The starting design was a 63-residue minibinder that laid two helices and an N-terminal loop against a largely helical surface of RuvA, a subunit of the Holliday junction branch migration complex.

Target sequence: MIHHLKGQLIEKNPTYVVIECNGIGYYINISLHTFSLIPDSEAVSVYTHLQVKEDSHTLYGFAEKSEREIFRLLISVSGVGTSTARMMLSSLQPREVTEAIASEDVATIQSVKGIGAKTAQRVILDLKDKVLKVLGDDEVFVSQSNTNKEEALSALEILGYNRRQAGKVVEKILKEDPESTVESIIKMALKKL

Starting binder: HINFSGMSPRTQFLVYAAHEVLEERRARGGSDEASDRDDNRMLDDAFARAMRDFRRWRRRQAQ

This is the structural model for those sequences.
Amino acid sequence: MIHHLKGQLIEKNPTYVVIECNGIGYYINISLHTFSLIPDSEAVSVYTHLQVKEDSHTLYGFAEKSEREIFRLLISVSGVGTSTARMMLSSLQPREVTEAIASEDVATIQSVKGIGAKTAQRVILDLKDKVLKVLGDDEVFVSQSNTNKEEALSALEILGYNRRQAGKVVEKILKEDPESTVESIIKMALKKL
Amino acid sequence: HINFSGMSPRTQFLVYAAHEVLEERRARGGSDEASDRDDNRMLDDAFARAMRDFRRWRRRQAQ
């Protein structure tokens, strides 16, 4: 089982990447969501799913473990293969997919090219309870305070505040509640600035 | 597009909402404690609306 690949980014295309690891170039299929998250740097790391069929071995790559988890859930549904799942994650953000399933939003699922009403309904029926577990983990998923700090500072800077001065306020907020969301950080900082 | 140092679409909606509130505060001029509480409530309401608008926008990206 191949869990992830870390190496040199040789090719980057909206539908695939080639990552070279110790002289071996791995062809890895990706979604548009993953494409948007892979940096244009020489060194890259992607999480993988190896799809094994009688006549093929195919690698699928993800920038986030959560996207891979959603991909694996999608392909578990009868009538949803790897191509369809990749299309869903190229047309919708991973969170939009889980939210649409959880809210039984057939129209949003059906809006993906190649998905009919029957398949959309089957996706919702089979996965609703499973994606509710994923959504229930949102609090843990959002607990990356360092990333939230940088995004909040960028937002405050765009709003016209000095980054150094805003940084002092944001650090104080995070000292009191290290798990603050980007939304909460921005709102609280604006009330103090 | 989004990069690792960039701003997510969610945060962009929040920035637009905050900008509107801040411009309204500047247009009014001076402030007092009652005005500050009203401005804080306006900010909370604006953020709630922005999050609803973001979720609607995100849903439309699927069509």

Every structure, and every gain, loss or lack of change in binding, was computed rather than measured. The binder's loop and first helix hydrogen-bonded to target Glu151 and covered a nonpolar patch formed by Ala155, Ile158 and Leu159. Its second helix ran along target Glu183 to Lys191.

The first mutant combined isoleucine 2 to leucine with phenylalanine 4 to valine, and predicted binding went up. In the binder's loop, Ile2 had grazed target Ser36 and Phe4 had lacked a stable partner. The binder repositioned, with Leu2 resting against target Ile158 and Val4 brushing it. Better cover of this nonpolar side chain probably helped, and both swaps entered the parent sequence.

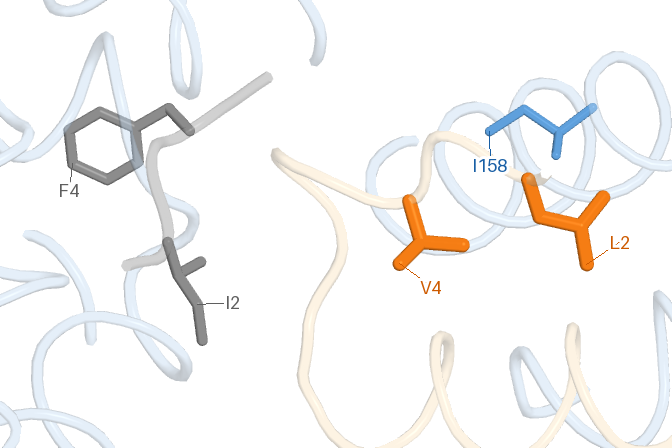
Isoleucine 2 to leucine and phenylalanine 4 to valine beside target Ile158, with old side chains gray, new ones orange and target residues blue. Throughout, dashed lines are the polar contacts of just the one model drawn; the discussion ignores those that don't recur across predictions.

For arginine 10 to serine, threonine 11 to phenylalanine, leucine 14 to isoleucine and glutamine 61 to arginine, the predicted outcome was a large loss of affinity. No reliable pose emerged. In the first helix, Thr11 had hydrogen-bonded to target Glu151 and Leu14 had leaned on target Glu183. A bulky phenylalanine unable to make that bond was a plausible cause.

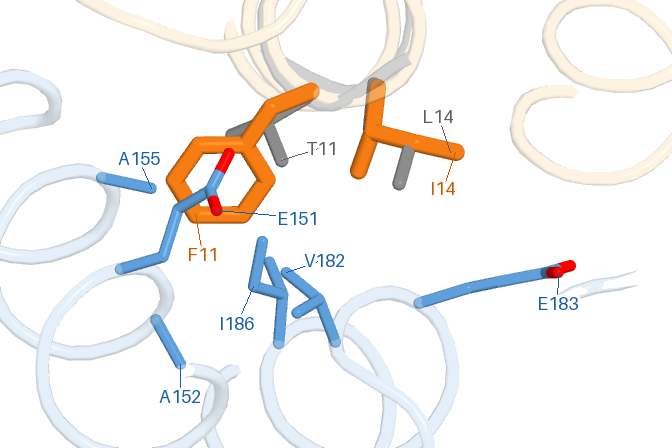
Threonine 11 to phenylalanine and leucine 14 to isoleucine, overlaid on the parent pose near target Glu151 and Glu183.

Introducing arginine 10 to leucine and leucine 43 to histidine sharply decreased modelled affinity. Position 10 held no lasting contact in either form. Leu43, in the second helix, had nestled against target Lys187, Leu190 and Lys191, whereas His43 left them as the binder moved. The polar ring probably suited that leucine and the lysines' hydrocarbon stems poorly.

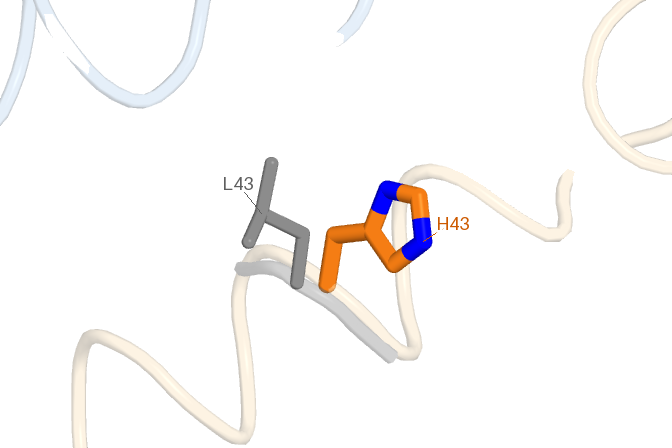
Leucine 43 to histidine, with no target residue near enough to show.

Phenylalanine 47 to serine, paired with alanine 62 to leucine, appeared detrimental to predicted binding. The second-helix ring had spanned target Glu183, Ile186 and Lys187, but serine scarcely reached Lys187, and binder Leu43 slipped off both target lysines. The lost packing apparently outweighed new contacts, including one between binder Leu62 and target Met87.

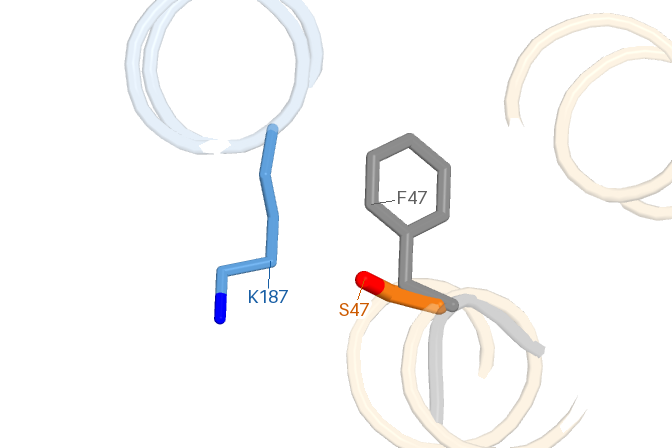
Phenylalanine 47 to serine beside target Lys187.

With glutamine 61 to alanine, computed binding was essentially flat, and the parent sequence was retained. Neither side chain engaged the target from this end of the second helix, which likely explained the tolerance.

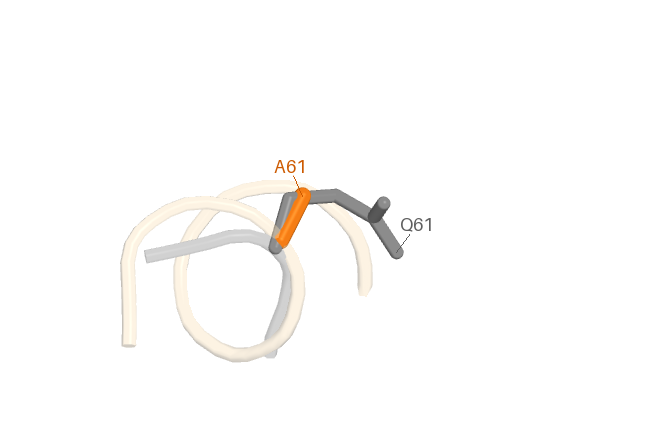
Glutamine 61 to alanine, with no target residue within drawing range.

The next mutant changed aspartate 44 to tryptophan, and the prediction was a severe loss of affinity. Asp44 had formed salt bridges from the second helix to target Lys187 and Lys191, and the mutant could not be placed with confidence. This positively charged site seemed to favor a compact acid over a large neutral ring.

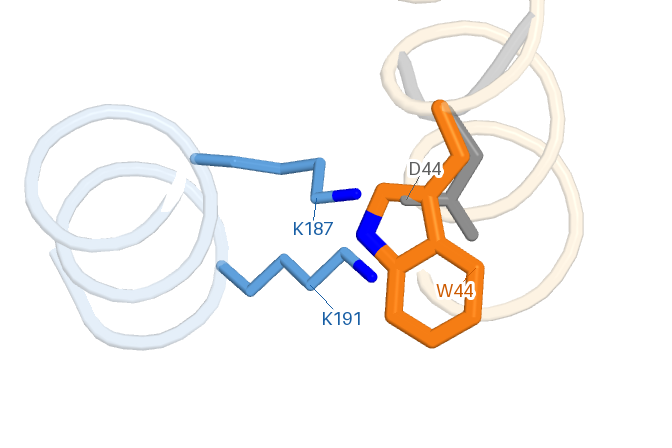
Aspartate 44 to tryptophan, overlaid on the parent pose beside target Lys187 and Lys191.

Changing serine 8 to phenylalanine greatly increased predicted affinity. This loop residue gave up its side-chain hydrogen bond to target Glu151 but kept the backbone one, and now lay against target Leu32, His33, Ser90, Ser91, Leu92, Gln93 and Glu151. The ring probably filled a pocket that serine had left empty. In the adjusted pose, binder Arg10 formed a salt bridge with target Glu96, and the binder's C-terminal end reached target Gln110 and Ser111. This mutant became the parent sequence.

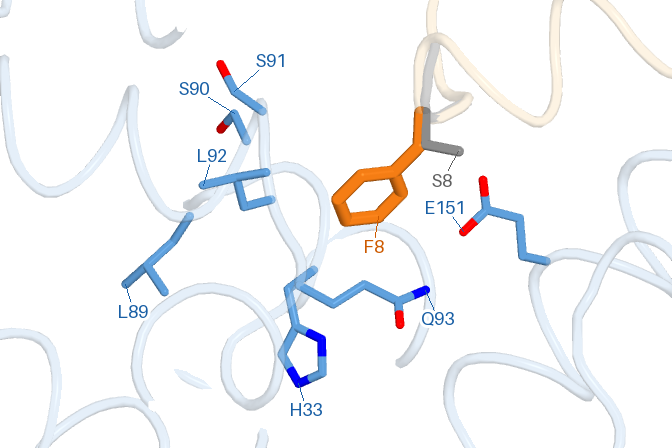
Serine 8 to phenylalanine among target His33, Leu89 through Gln93, and Glu151.

Arginine 10 to serine with valine 15 to aspartate appeared highly detrimental to modelled binding, and yielded no dependable pose. Serine could not reproduce the salt bridge to target Glu96, while aspartate put a charge where Val15 had met target Ala155 and Leu159. Either first-helix swap could have been responsible.

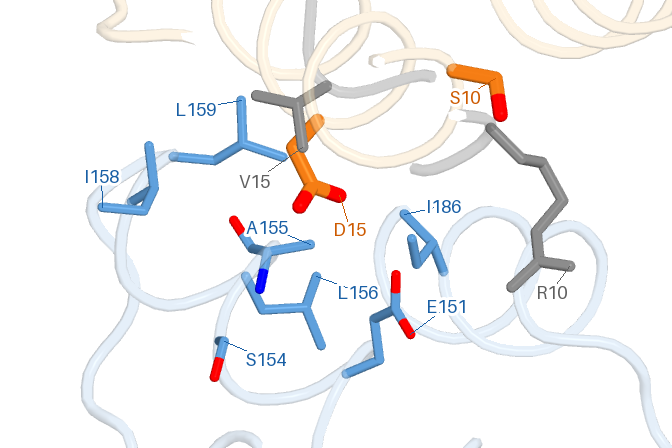
Valine 15 to aspartate and arginine 10 to serine, overlaid on the parent pose near target Ala155, Ile158 and Leu159.

After serine 5 to valine and asparagine 40 to tyrosine, predicted binding was far down. Val5 firmed up a faint loop contact with target Pro14, and Tyr40 kept the asparagine's contact with target Lys191 while adding a hydrogen bond to its backbone. These local gains did not explain the decline. The cost may have arisen elsewhere, since binder Phe8 lost target Ser91 and Leu92, and binder Leu43 lost target Lys191.

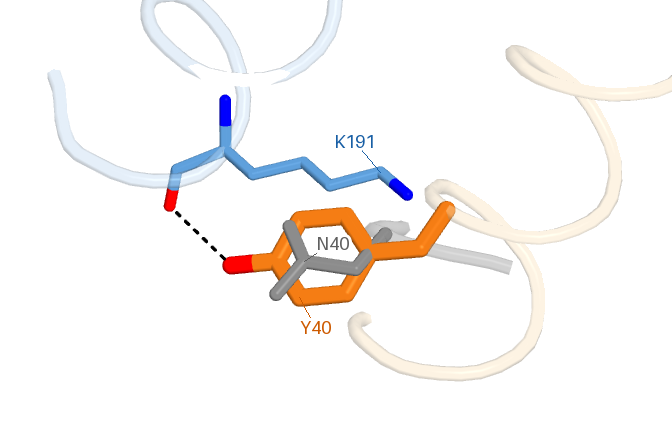
Asparagine 40 to tyrosine beside target Lys191.

For serine 5 to glutamate, arginine 10 to alanine, leucine 14 to phenylalanine and phenylalanine 47 to serine, the computed outcome was a large loss of affinity. Phe14 reached beyond target Glu183 to Ile186 and Lys187, formerly covered by binder Phe47, and Ser47 hydrogen-bonded to Glu183. However, Glu5 and Ala10 found no partners, and binder Phe8 parted from target His33, Ser90 and Ser91. The relocated ring apparently could not offset a missing salt bridge and a loosened loop.

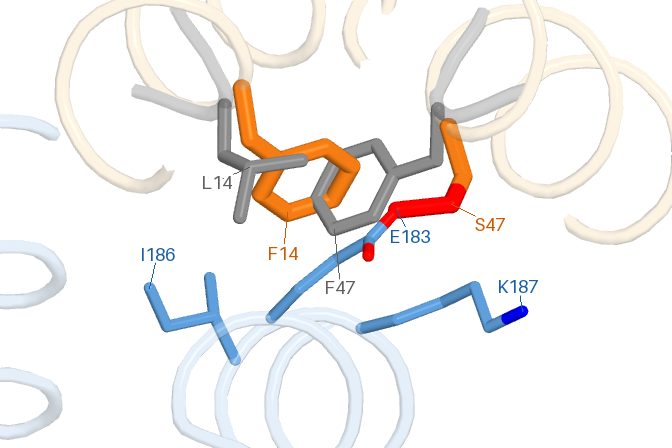
Leucine 14 to phenylalanine and phenylalanine 47 to serine near target Glu183, Ile186 and Lys187.

Introducing methionine 7 to leucine, aspartate 36 to glutamine, aspartate 39 to phenylalanine and glutamine 61 to histidine increased predicted affinity. In the loop, Leu7 kept methionine's contacts with target Ser154, Ala155 and Ile158 and added Glu151. Where the second-helix aspartates had been unengaged, Gln36 hydrogen-bonded to the backbone of target Lys191 and Phe39 rested on target Leu190. His61 only skimmed target Gln110 and Ser111. The added packing and hydrogen bond probably helped, although no swap was isolated, and all four joined the parent sequence.

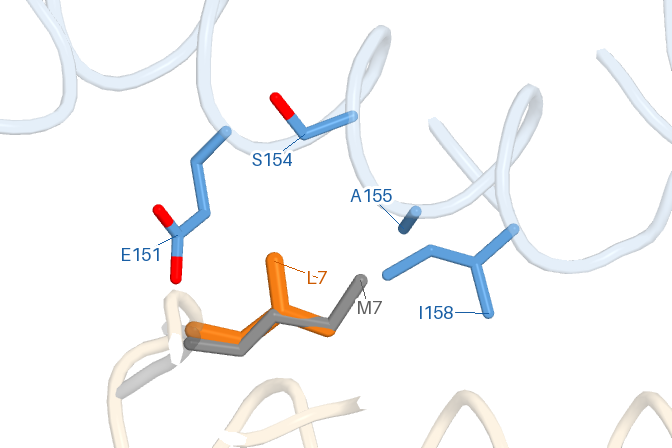
Methionine 7 to leucine against target Glu151, Ser154, Ala155 and Ile158.

A mutant carrying leucine 2 to valine, leucine 7 to methionine, arginine 10 to leucine and asparagine 40 to valine appeared very harmful to computed binding. Val2, Met7 and Val40 preserved most local contacts. The likelier problems were the lost salt bridge to target Glu96 and a shift that drew binder Phe8 away from target Leu32, His33 and Ser90.

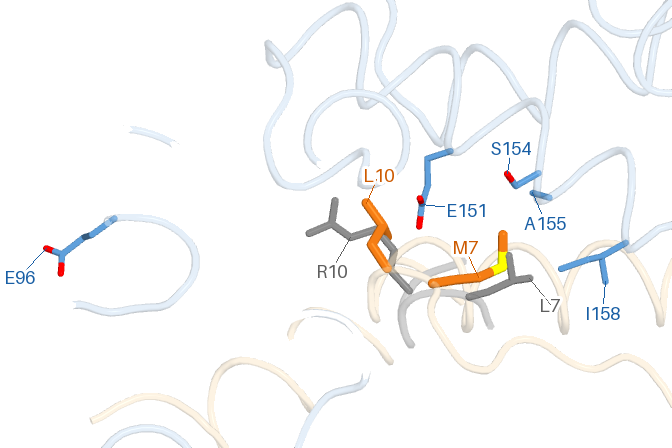
Leucine 7 to methionine and arginine 10 to leucine, with target Glu96, Glu151 and Ile158.

With glycine 6 to leucine and histidine 19 to isoleucine, predicted binding was down. Ile19, in the first helix, sat more firmly on target Leu159 than histidine had. Leu6, however, lost glycine's light contacts with target Pro14, Leu32, Phe35 and Glu151, and binder Phe8 lost target Ser91. The loop may have needed glycine's small size or flexibility.

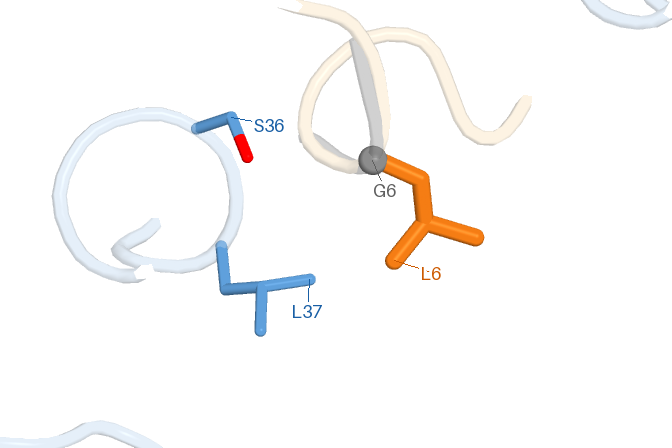
Glycine 6 to leucine near target Ser36 and Leu37.

For valine 4 to tyrosine and arginine 10 to lysine, the modelled outcome was a loss of affinity. Tyr4, like valine, merely brushed target Ile158. Lys10 kept the positive charge but not the salt bridge to target Glu96, and binder Phe8 again withdrew from part of its pocket. Arginine's longer reach may have mattered, though the tyrosine could also have moved the loop.

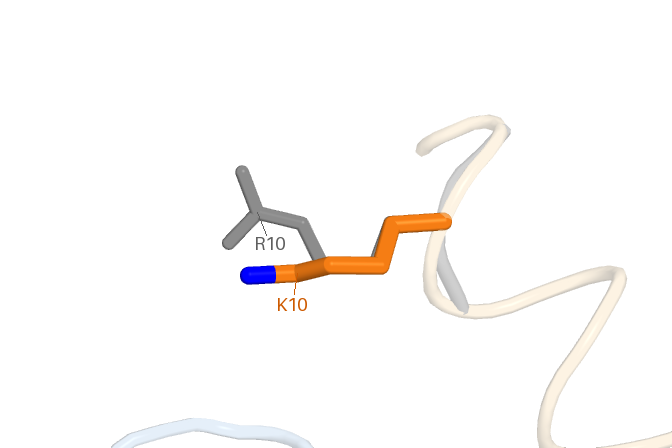
Arginine 10 to lysine, with no target residue close enough to appear.

Introducing phenylalanine 39 to tyrosine and phenylalanine 47 to valine left predicted affinity about unchanged, and the parent sequence stood. Tyr39 stayed on target Leu190 and added a hydrogen bond to its backbone. Val47 held target Lys187 but released Ile186, which binder Leu14 picked up, so gains and losses may have cancelled.

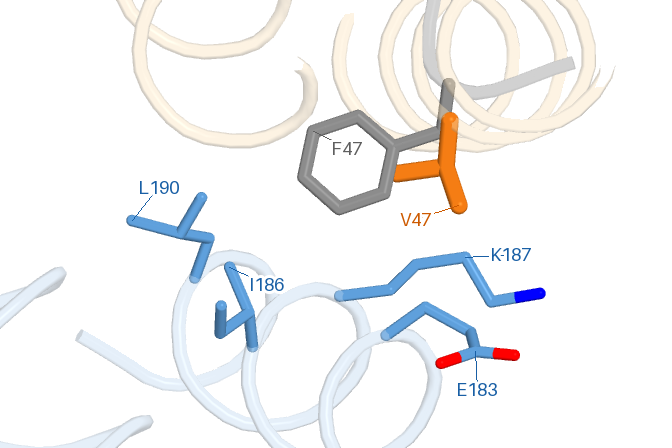
Phenylalanine 47 to valine near target Glu183, Ile186, Lys187 and Leu190.

The best design overall carried Leu2, Val4, Leu7, Phe8, Gln36, Phe39 and His61. It had a confidently modelled interface and was predicted to bind far better than the starting design.

Final binder: HLNVSGLFPRTQFLVYAAHEVLEERRARGGSDEASQRDFNRMLDDAFARAMRDFRRWRRRHAQ

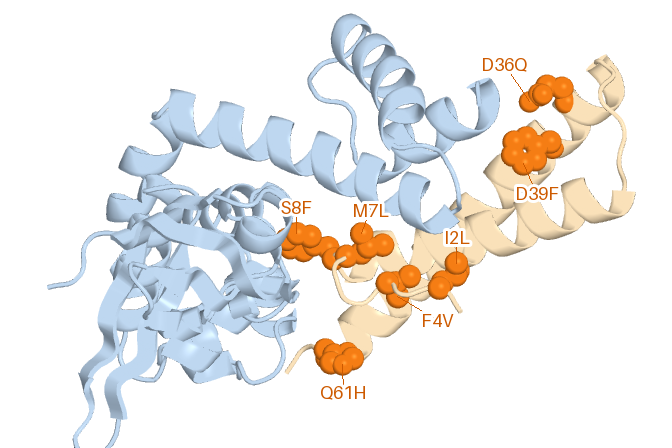
The final complex, with the target pale blue, the binder pale orange and side chains that differ from the start as orange spheres.

Taken together, the predictions favored an aromatic ring at binder position 8, seated between target Leu32, His33 and Ser90 to Gln93, and an acid at position 44 facing target Lys187 and Lys191. Single swaps supported both preferences. Less directly, combined swaps favored Arg10 opposite target Glu96, a small hydrogen-bonding residue at 11 for target Glu151, and glycine at 6. Nonpolar side chains were preferred at binder positions 2, 7 and 15 over the target's Ala155, Ile158 and Leu159 patch, and at 39, 43 and 47 along its C-terminal helix, although tyrosine at 39 was tolerated alongside valine at 47. The predictions argued against charge at 15, polar residues at 43 or 47, bulky rings at 11 or 44, and changes that gained a local contact while unseating Phe8.